The target is a bacterial rhodanese domain-containing protein. Its binding site is largely helical, with a short loop and the edge of a sheet alongside, and it mixes exposed hydrophobic side chains with charged ones.

Target sequence: MTQIGIIDANDFVSVLKENSNLNILDIRTAIEFENLSLDYPVTHTPLHEINVKEHPKTDKETYILCKAGPRAFKLAEALATNGHENLIVIDGGMISCKSCGAAVKESNTPAPMEEIMQAVQSSFQKFMMDNS

The starting design is a helical minibinder of 68 residues: QSEFMKEFKKFAEYLEKDPREVRDIFRNRRKFRKFSKKLQKKFGLSREKAEMYLFMFLDFGERDIFKQ

Structure prediction before any mutation:
């Protein structure tokens, strides 16, 4: 199995400030993304929309972003099992990136946490069913 | 409050009592699997649901889950 890279959020924020063309995959639900996202170009593909066997392979480093890290690591494991390389999980996720000073876009009317948790539950459940 | 939220909060309340045991466990597949099996038995959950709840607990943390 290909090794999965892990980058601390503070190191990742430094890389963001020095690079304008990073390949960042934000796998959070739409509701999470609308509430808070990086003010930096990302590919936003919710986890439940990802089919690991069909996801395109690349030679570029792919930084996988979720809320705190666990979903990103789960996806990275599945992708690595399917031959993907150059996968880097952002340790601490979106929450740590914000705490470390990343530029963000933040909603003035964020959805309540219970609604977010229900969306994440559904998203994770579908991913597991589709990509067992 | 949904059935999902009621069940998940009970699960999270149990994990909160010893959070060190679960911290970073998602990075070690053997430890994660063993721990997930114990939780499946304790709460009567399917593997898929126990794993989902465990990942959600690690992802959201107690402040978000319990809203103080």
């Amino acid at each position: 199995m290909t090794q999965i890279g892990i980058i601390d959020a503070n190191d990742f924020v430094s890389v963001l400030k020095e690079n304008s063309n990073l390949n960042i995959l934000d796998i959070r639900t739409a509701i999470e993304f609308e509430n808070l996202s990086l003010d930096y170009p990302v590919t936003h593909t919710p986890l439940h929309e990802i089919n690991v066997k069909e996801h395109p392979k690349t030679d570029k480093e792919t930084y996988i972003l979720c809320k705190a890290g666990p979903r990103a690591f789960k996806l990275a494991e599945a992708l690595a099992t399917n031959g993907h390389e150059n996968l880097i999980v952002i340790d601490g996720g979106m929450i740590s990136c914000k705490s470390c000073g990343a530029a963000v876009k933040e909603s003035n009317t964020p959805a309540p946490m219970e609604e977010i948790m229900q969306a994440v539950q559904s998203s994770f459940q579908k991913f597991m069913m589709d990509n067992s | 409050q949904s059935e999902f939220m009621k069940e998940f909060k009970k699960f999270a309340e149990y994990l909160e009592k010893d959070p060190r045991e679960v911290r970073d466990i998602f990075r070690n597949r053997r430890k994660f699997r063993k721990f997930s099996k114990k939780l499946q038995k304790k709460f009567g959950l399917s593997r898929e649901k126990a794993e989902m709840y465990l990942f959600m607990f690690l992802d959201f943390g107690e402040r978000d889950i319990f809203k103080q």

All structures and outcomes here are computed predictions, not measurements.

On the target, the loop from C66 to G69 leads into a helix bearing P70, R71, F73, K74 and E77. On one side lie the strand residues I6 and D91; on the other is a helical face running from M113 to M128. The binder lays its fourth helix across this surface. Each round makes swaps in the best binder so far, called the parent.

Round 1 tries S2N/F55I/D59A/K67V. Binder S2 hydrogen-bonds to target Q118, F55 rests against P70, K74 and F124, and the binder's own K67 has no lasting contact. D59 forms a salt bridge with target R71 and a hydrogen bond to the A68 backbone. The variant is predicted to bind far less avidly than the parent. A59 keeps a backbone bond to target K67 but loses the carboxylate's interactions, and I55 no longer reaches K74. Either loss could contribute.

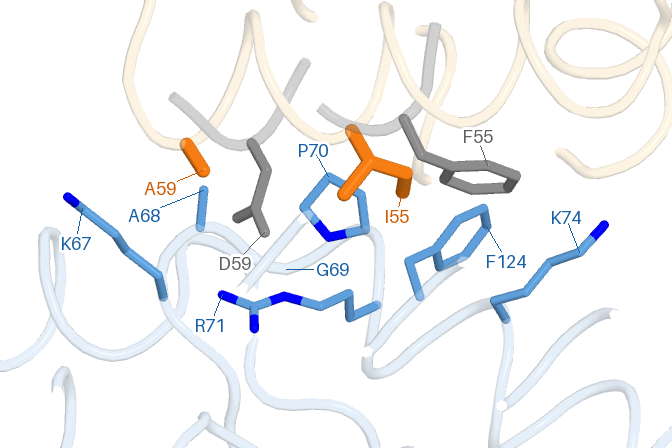
D59A and F55I near target A68, P70, R71 and F124, with old side chains in gray, new ones in orange and target residues in blue. Dashes in these pictures mark polar contacts in a single prediction; the description keeps to bonds found in a majority of the models.

Round 2 pairs M5R/D59Q, changing the same aspartate and a methionine that touches target E114 and M117. Engagement will likely be badly impaired. R5 gains a salt bridge to E114, while Q59 merely leans on P70 and R71. A neutral amide seems a poor substitute for the acid.

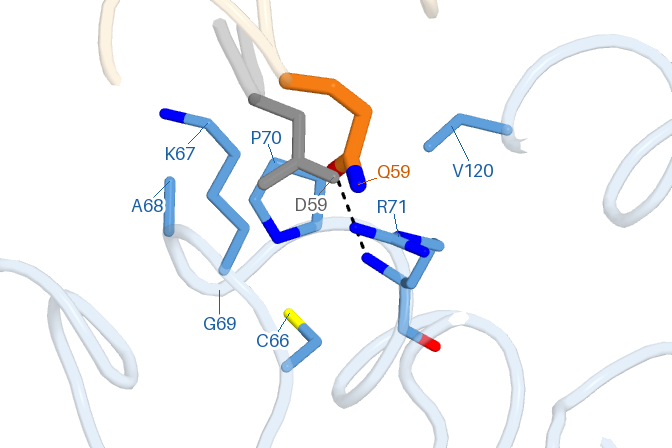
D59Q beside target K67, A68, P70 and R71.

Round 3 brings Q1F/F4Y/F55S/F60W. Binder Q1 grazes target E114, F4 meets M117, Q118 and Q121, and F55 spans P70, K74 and F124. F60 nestles among target K67, M113, I116, M117 and V120. These swaps are expected to make a much weaker binder. W60 keeps the same neighbors, but Y4 retains only Q121 and S55 only F124, so thinner packing is a plausible cause.

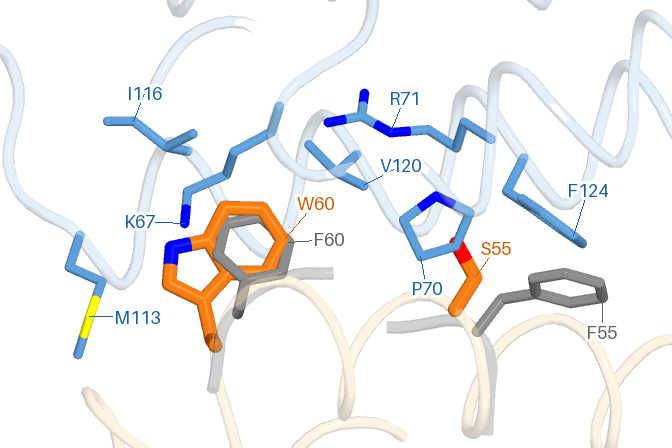
F60W and F55S among target P70, M113, I116, V120 and F124.

Round 4 tests S2Y/M5Y/M52T/D59L. Binder S2 and M5 touch the target around E114 to Q118, M52 lies on Q121, F124 and Q125, and D59 pairs with R71. Predicted affinity falls sharply. The variant cannot be placed reliably on the target, so there are no new contacts to explain the drop.

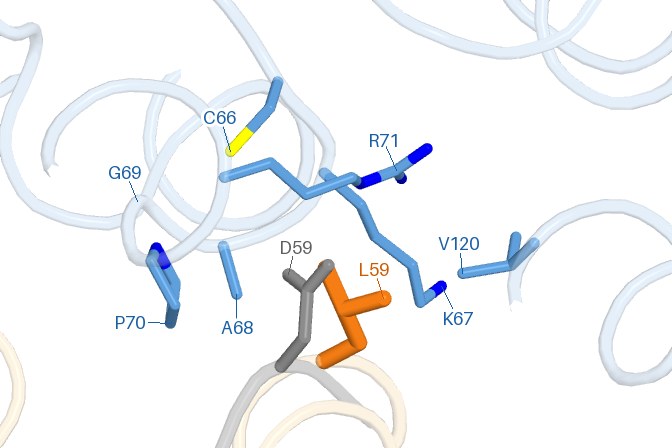
D59L next to target A68, P70 and R71.

Round 5 makes Q1G/F4S/R27Q/F55L. Binder Q1 and F4 sit along the target's E114 to Q121 stretch, R27 forms a salt bridge with D91, and F55 covers P70, K74 and F124. The variant is expected to bind about as well as the parent, which stays. S4 hydrogen-bonds to target Q121, Q27 meets I6, L55 holds K74 and F124, and binder K9 pairs with E114. The gains may offset the losses.

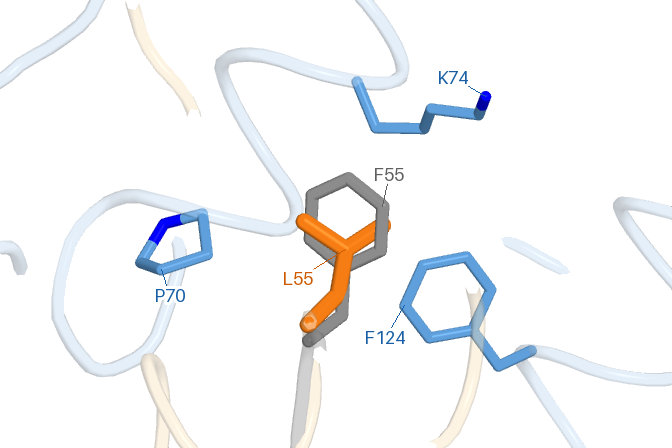
F55L with target P70, K74 and F124.

Round 6 tries F8L/D18I/R27K. Binder F8 only brushes target M117, D18 has no regular partner, and R27 pairs with D91. Predicted engagement is enhanced, and this becomes the parent. K27 keeps the salt bridge and also lies against target F73, while binder Q68 settles onto E114 and M117. That packing may outweigh losses such as binder D64's salt bridge to target K67, though no single swap can take the credit.

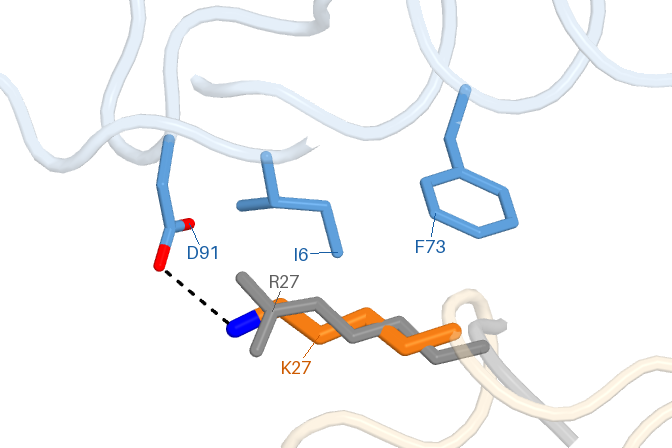
R27K beside target I6, F73 and D91.

Round 7 introduces E48L/F60P/D64I. Binder E48 makes no lasting contact and D64 only faint ones, while F60 sits in the pocket around target I116 and V120. The predicted result is a far inferior binder, and no trustworthy bound arrangement emerges. Proline removes the aromatic ring and a backbone hydrogen-bond donor, so it could both empty the pocket and distort the helix.

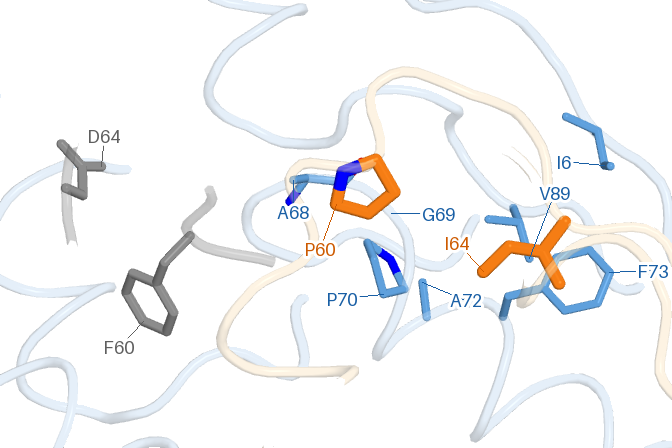
F60P and D64I laid onto the parent's pose, with target I6, A68, P70 and F73.

Round 8 combines S2H/M52L/F55W/F60S. Binder S2 skims target E114 and Q118, M52 touches Q121 and F124, F55 reaches from P70 to F124, and F60 occupies its pocket. Computed affinity is greatly decreased. W55 keeps its partners and L52 meets Q121 and Q125, but S60 hardly reaches the target. A small polar side chain in that greasy pocket is the likeliest problem.

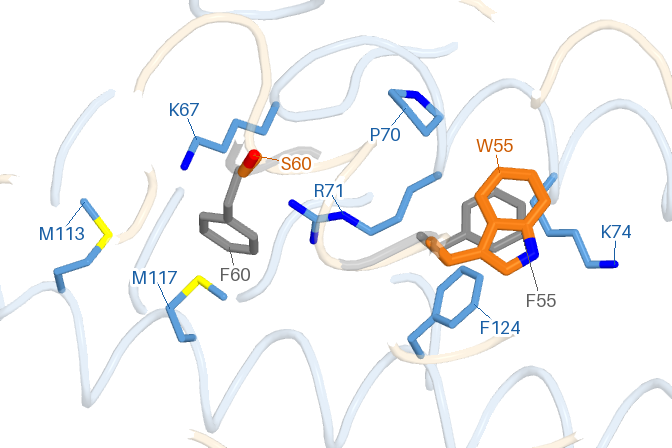
F55W and F60S among target P70, K74, M113, M117 and F124.

Round 9 tests F4H/R47K/D59S. Binder F4 rests on target Q121, R47 grazes M128, and D59 holds R71 and the A68 backbone. This variant is predicted to bind much less avidly. S59 keeps only the backbone bond to target K67, and packing by binder H4, M56 and Q68 thins out. Losing the acid is again a reasonable suspect.

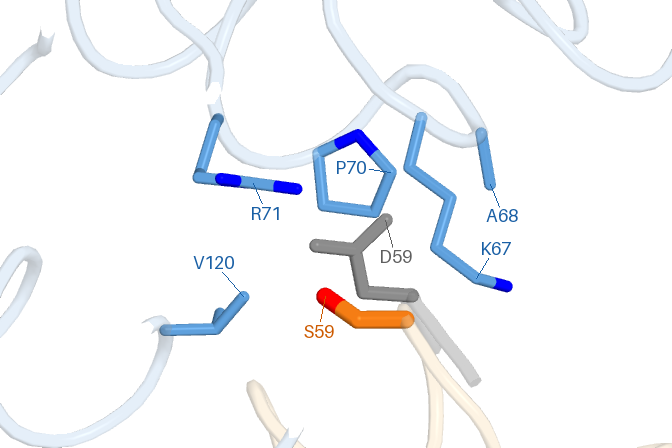
D59S near target K67, A68 and R71.

Round 10 makes K27Y/F60K, replacing the binder's partner for target F73 and D91 along with its pocket-filling phenylalanine. Engagement will likely be severely impaired. The modelled complex is too uncertain to read, but burying a lysine among hydrophobic residues, next to target K67, would probably be costly.

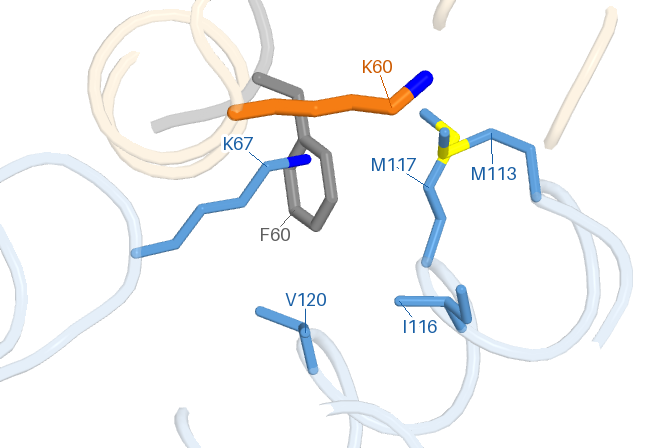
F60K with target K67, M113, I116, M117 and V120.

Round 11 brings F26L/R47Y/F55Y/D59E. Binder F26 covers target G69, P70 and F73, R47 brushes M128, F55 touches P70, K74 and F124, and D59 pairs with R71. The swaps are predicted to make a superior binder, and all carry forward into the new parent. E59 keeps the salt bridge, adds hydrogen bonds to the backbone of target K67 and R71, and packs along K67, P70 and R71. Y55 holds its neighbors, L26 retains P70 and F73, and binder R29 pairs with E77. Glutamate's extra carbon may seat the same charge more snugly, although that swap is not tested alone.

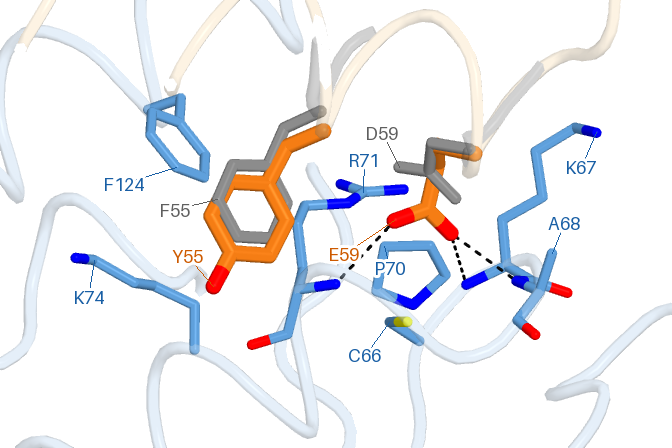
D59E and F55Y beside target K67, P70, R71, K74 and F124.

Round 12 tries E51Q/M56L/E59K/D64E. Binder E51 forms a salt bridge with target K74, M56 lies on M117, V120 and Q121, E59 pairs with R71, and D64 touches M113. Expected affinity drops steeply, and the binder's placement becomes unreliable. Neutralizing one acid and reversing the other probably spoils the match to this positive patch.

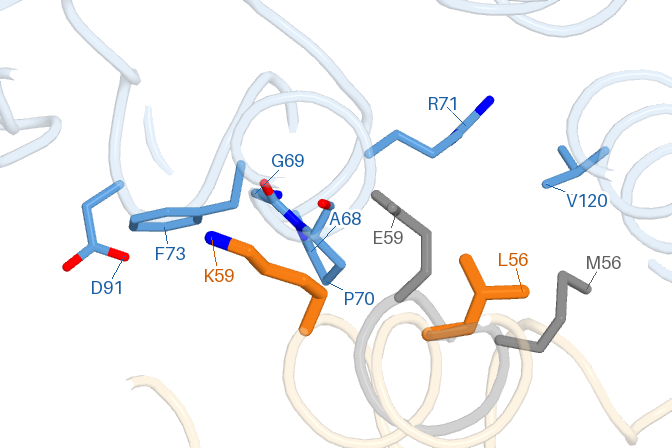
E59K and M56L laid onto the parent's pose, with target A68, P70, R71 and V120.

Round 13 tests R29G/E51G/E59R/D64E. Binder R29, E51 and E59 form salt bridges with target E77, K74 and R71 respectively, and D64 meets M113. The variant is expected to bind far less avidly. There is no dependable complex to inspect, but R59 could repel R71, and glycines would remove charge pairs while loosening their helices.

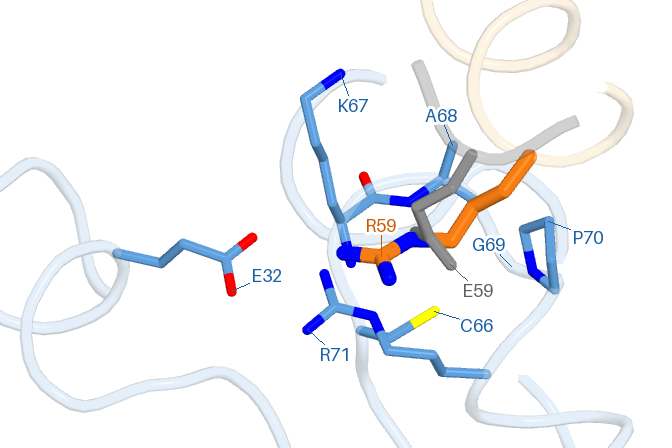
E59R laid onto the parent's pose, near target K67, A68 and R71.

Round 14 combines L26M/E59Q/F60Y/Q68N. Binder L26 touches target P70 and F73, E59 grips the loop and R71, F60 fills the pocket, and Q68 rests on M113, E114 and M117. Engagement will likely be greatly impaired. With no convincing binding mode, the cause is open: Q59 lacks the charge, and Y60 would bring a hydroxyl into mostly nonpolar surroundings.

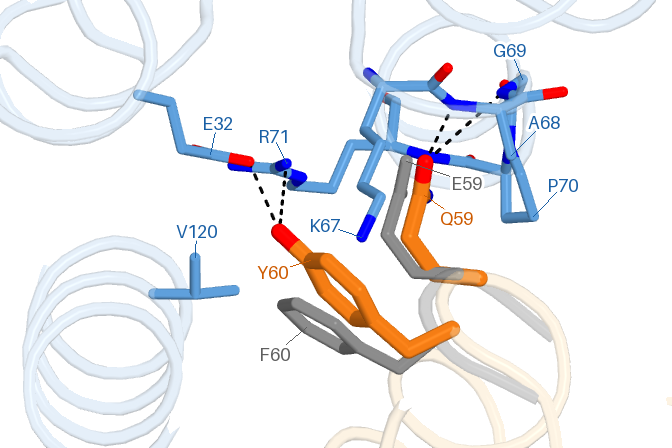
E59Q and F60Y with target K67, P70, R71 and V120.

Round 15 pairs L26Y/D64E. Binder L26 sits against target P70 and F73, and D64 against M113. This is expected to make the binder superior to the parent, which it replaces. Y26 extends its packing to G69 and hydrogen-bonds to D91, while E64 stays on M113. The tyrosine looks the likelier contributor, offering a ring to the nonpolar surface and a hydroxyl to the acid at its edge.

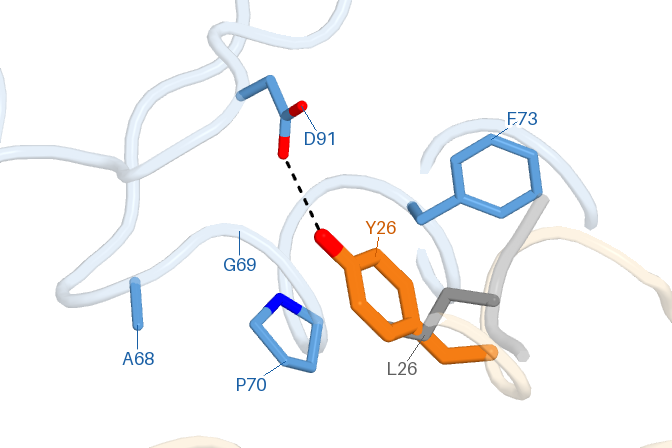
L26Y beside target G69, P70, F73 and D91.

Round 16 makes Q1N/E51K/L58Y/E59A. Binder Q1 grazes target E114, L58 touches P70, and E51 and E59 pair with K74 and R71. Modelled affinity is much lower. Y58 still meets P70, but the glutamates' salt bridges vanish and A59 retains only its backbone bond to target K67. Lost charge complementarity probably explains much of this.

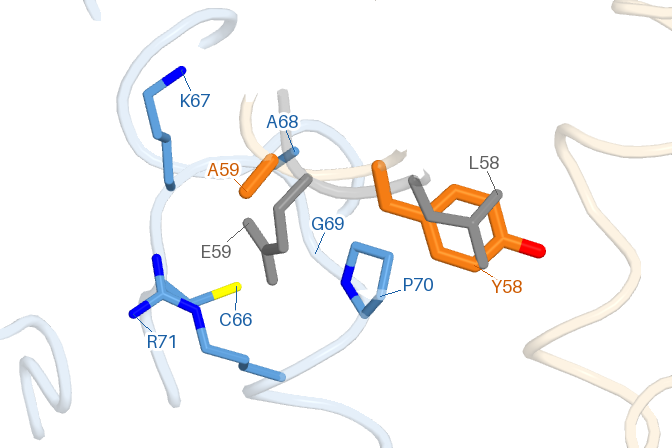
E59A and L58Y near target K67, A68, P70 and R71.

Round 17 tries K10R/E51D. Binder K10 has no lasting target contact, and E51 pairs with K74. The variant is predicted to bind less avidly than the parent. R10 remains uninvolved, and D51 only brushes K74, F124 and M128. Aspartate keeps the charge but seems too short to hold the salt bridge.

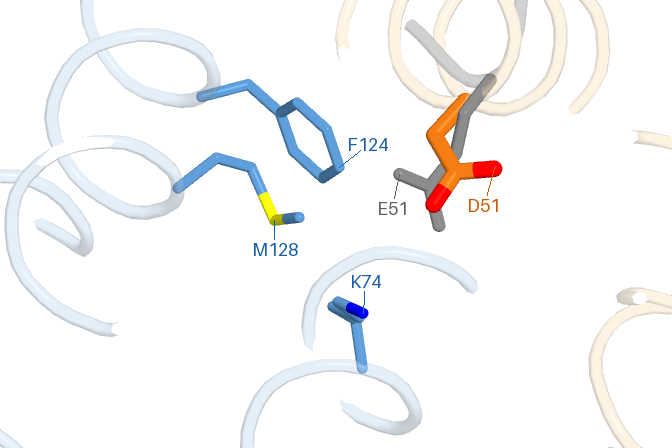
E51D with target K74, F124 and M128.

Round 18 introduces E51R/M56Y/L58N/E64I. Binder E51 pairs with target K74, M56 covers M117, V120 and Q121, L58 meets P70, and E64 touches M113. Engagement will likely be heavily impaired, and the bound geometry is uncertain. Repulsion between R51 and K74 is one possibility; crowding from a rigid tyrosine in place of flexible methionine is another.

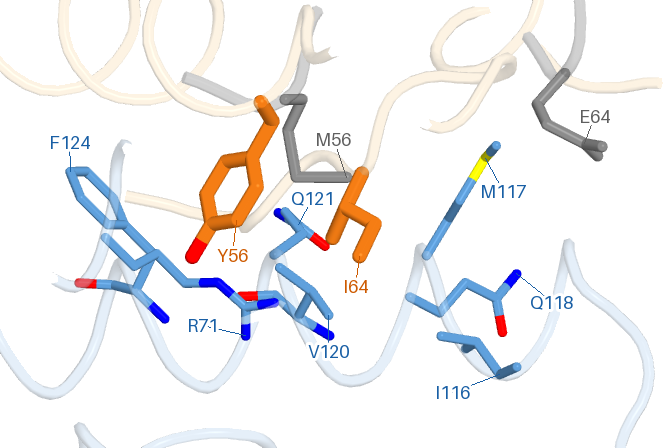
M56Y and E64I laid onto the parent's pose, with target M117, V120, Q121 and F124.

Round 19 tests Q1F/L8I/Y26F/K27F. Binder Q1 and L8 lightly touch target E114 and M117 respectively. Y26 and K27 both lie on F73 and engage D91, through a hydrogen bond and a salt bridge. The swaps are predicted to leave a far inferior binder. F1 gains packing on M117 and Q118, and F27 lies against I6, F73 and D91, but the polar links to D91 are gone. Covering that carboxylate without giving it a partner may cost more than the packing returns.

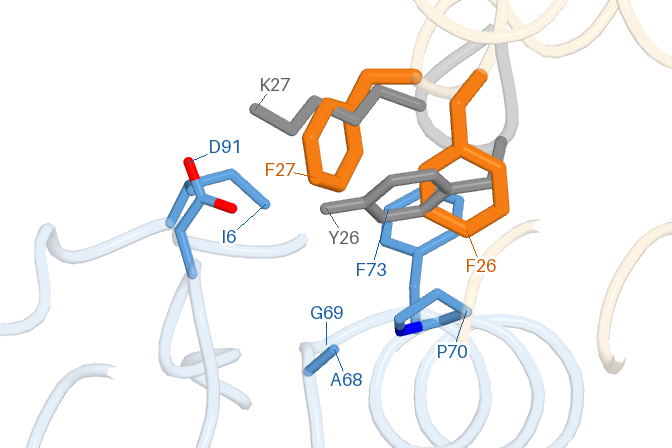
Y26F and K27F among target I6, P70, F73 and D91.

The best design overall comes from round 15 and is predicted to bind far better than the start. It carries F8L/D18I/F26Y/R27K/R47Y/F55Y/D59E/D64E, accumulated in rounds 6, 11 and 15.

Final sequence: QSEFMKELKKFAEYLEKIPREVRDIYKNRRKFRKFSKKLQKKFGLSYEKAEMYLYMFLEFGEREIFKQ

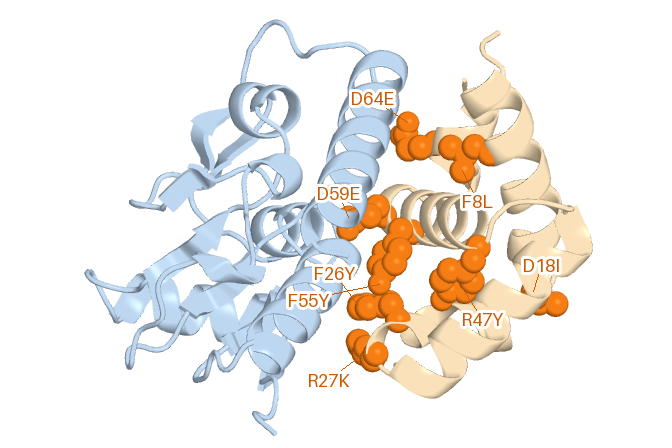
The whole final complex, with the target in pale blue, the binder in pale orange and side chains that differ from the start as orange spheres.

Because the swaps come in groups, the preferences at single positions are inferences. The predictions most consistently favor an acid at binder position 59, with glutamate reaching both target R71 and the neighboring loop backbone. Every variant with a neutral or positive residue there fares far worse. Position 51 also favors glutamate, long enough to pair with target K74.

Around those charges, the predictions favor hydrophobic packing: binder F60 in the pocket by target M113, I116, M117 and V120, methionines at 52 and 56 along the same target helix, and L58 on P70. Position 55 suits a large side chain spanning target P70, K74 and F124, with tyrosine in the best design and leucine apparently tolerated. Near target F73 and D91, binder Y26 and K27 each combine packing with a polar bond. The predictions argue against removing or reversing the acids at 51 and 59, shortening E51, putting proline or a small polar or charged residue at 60, and facing target D91 with only hydrophobic side chains.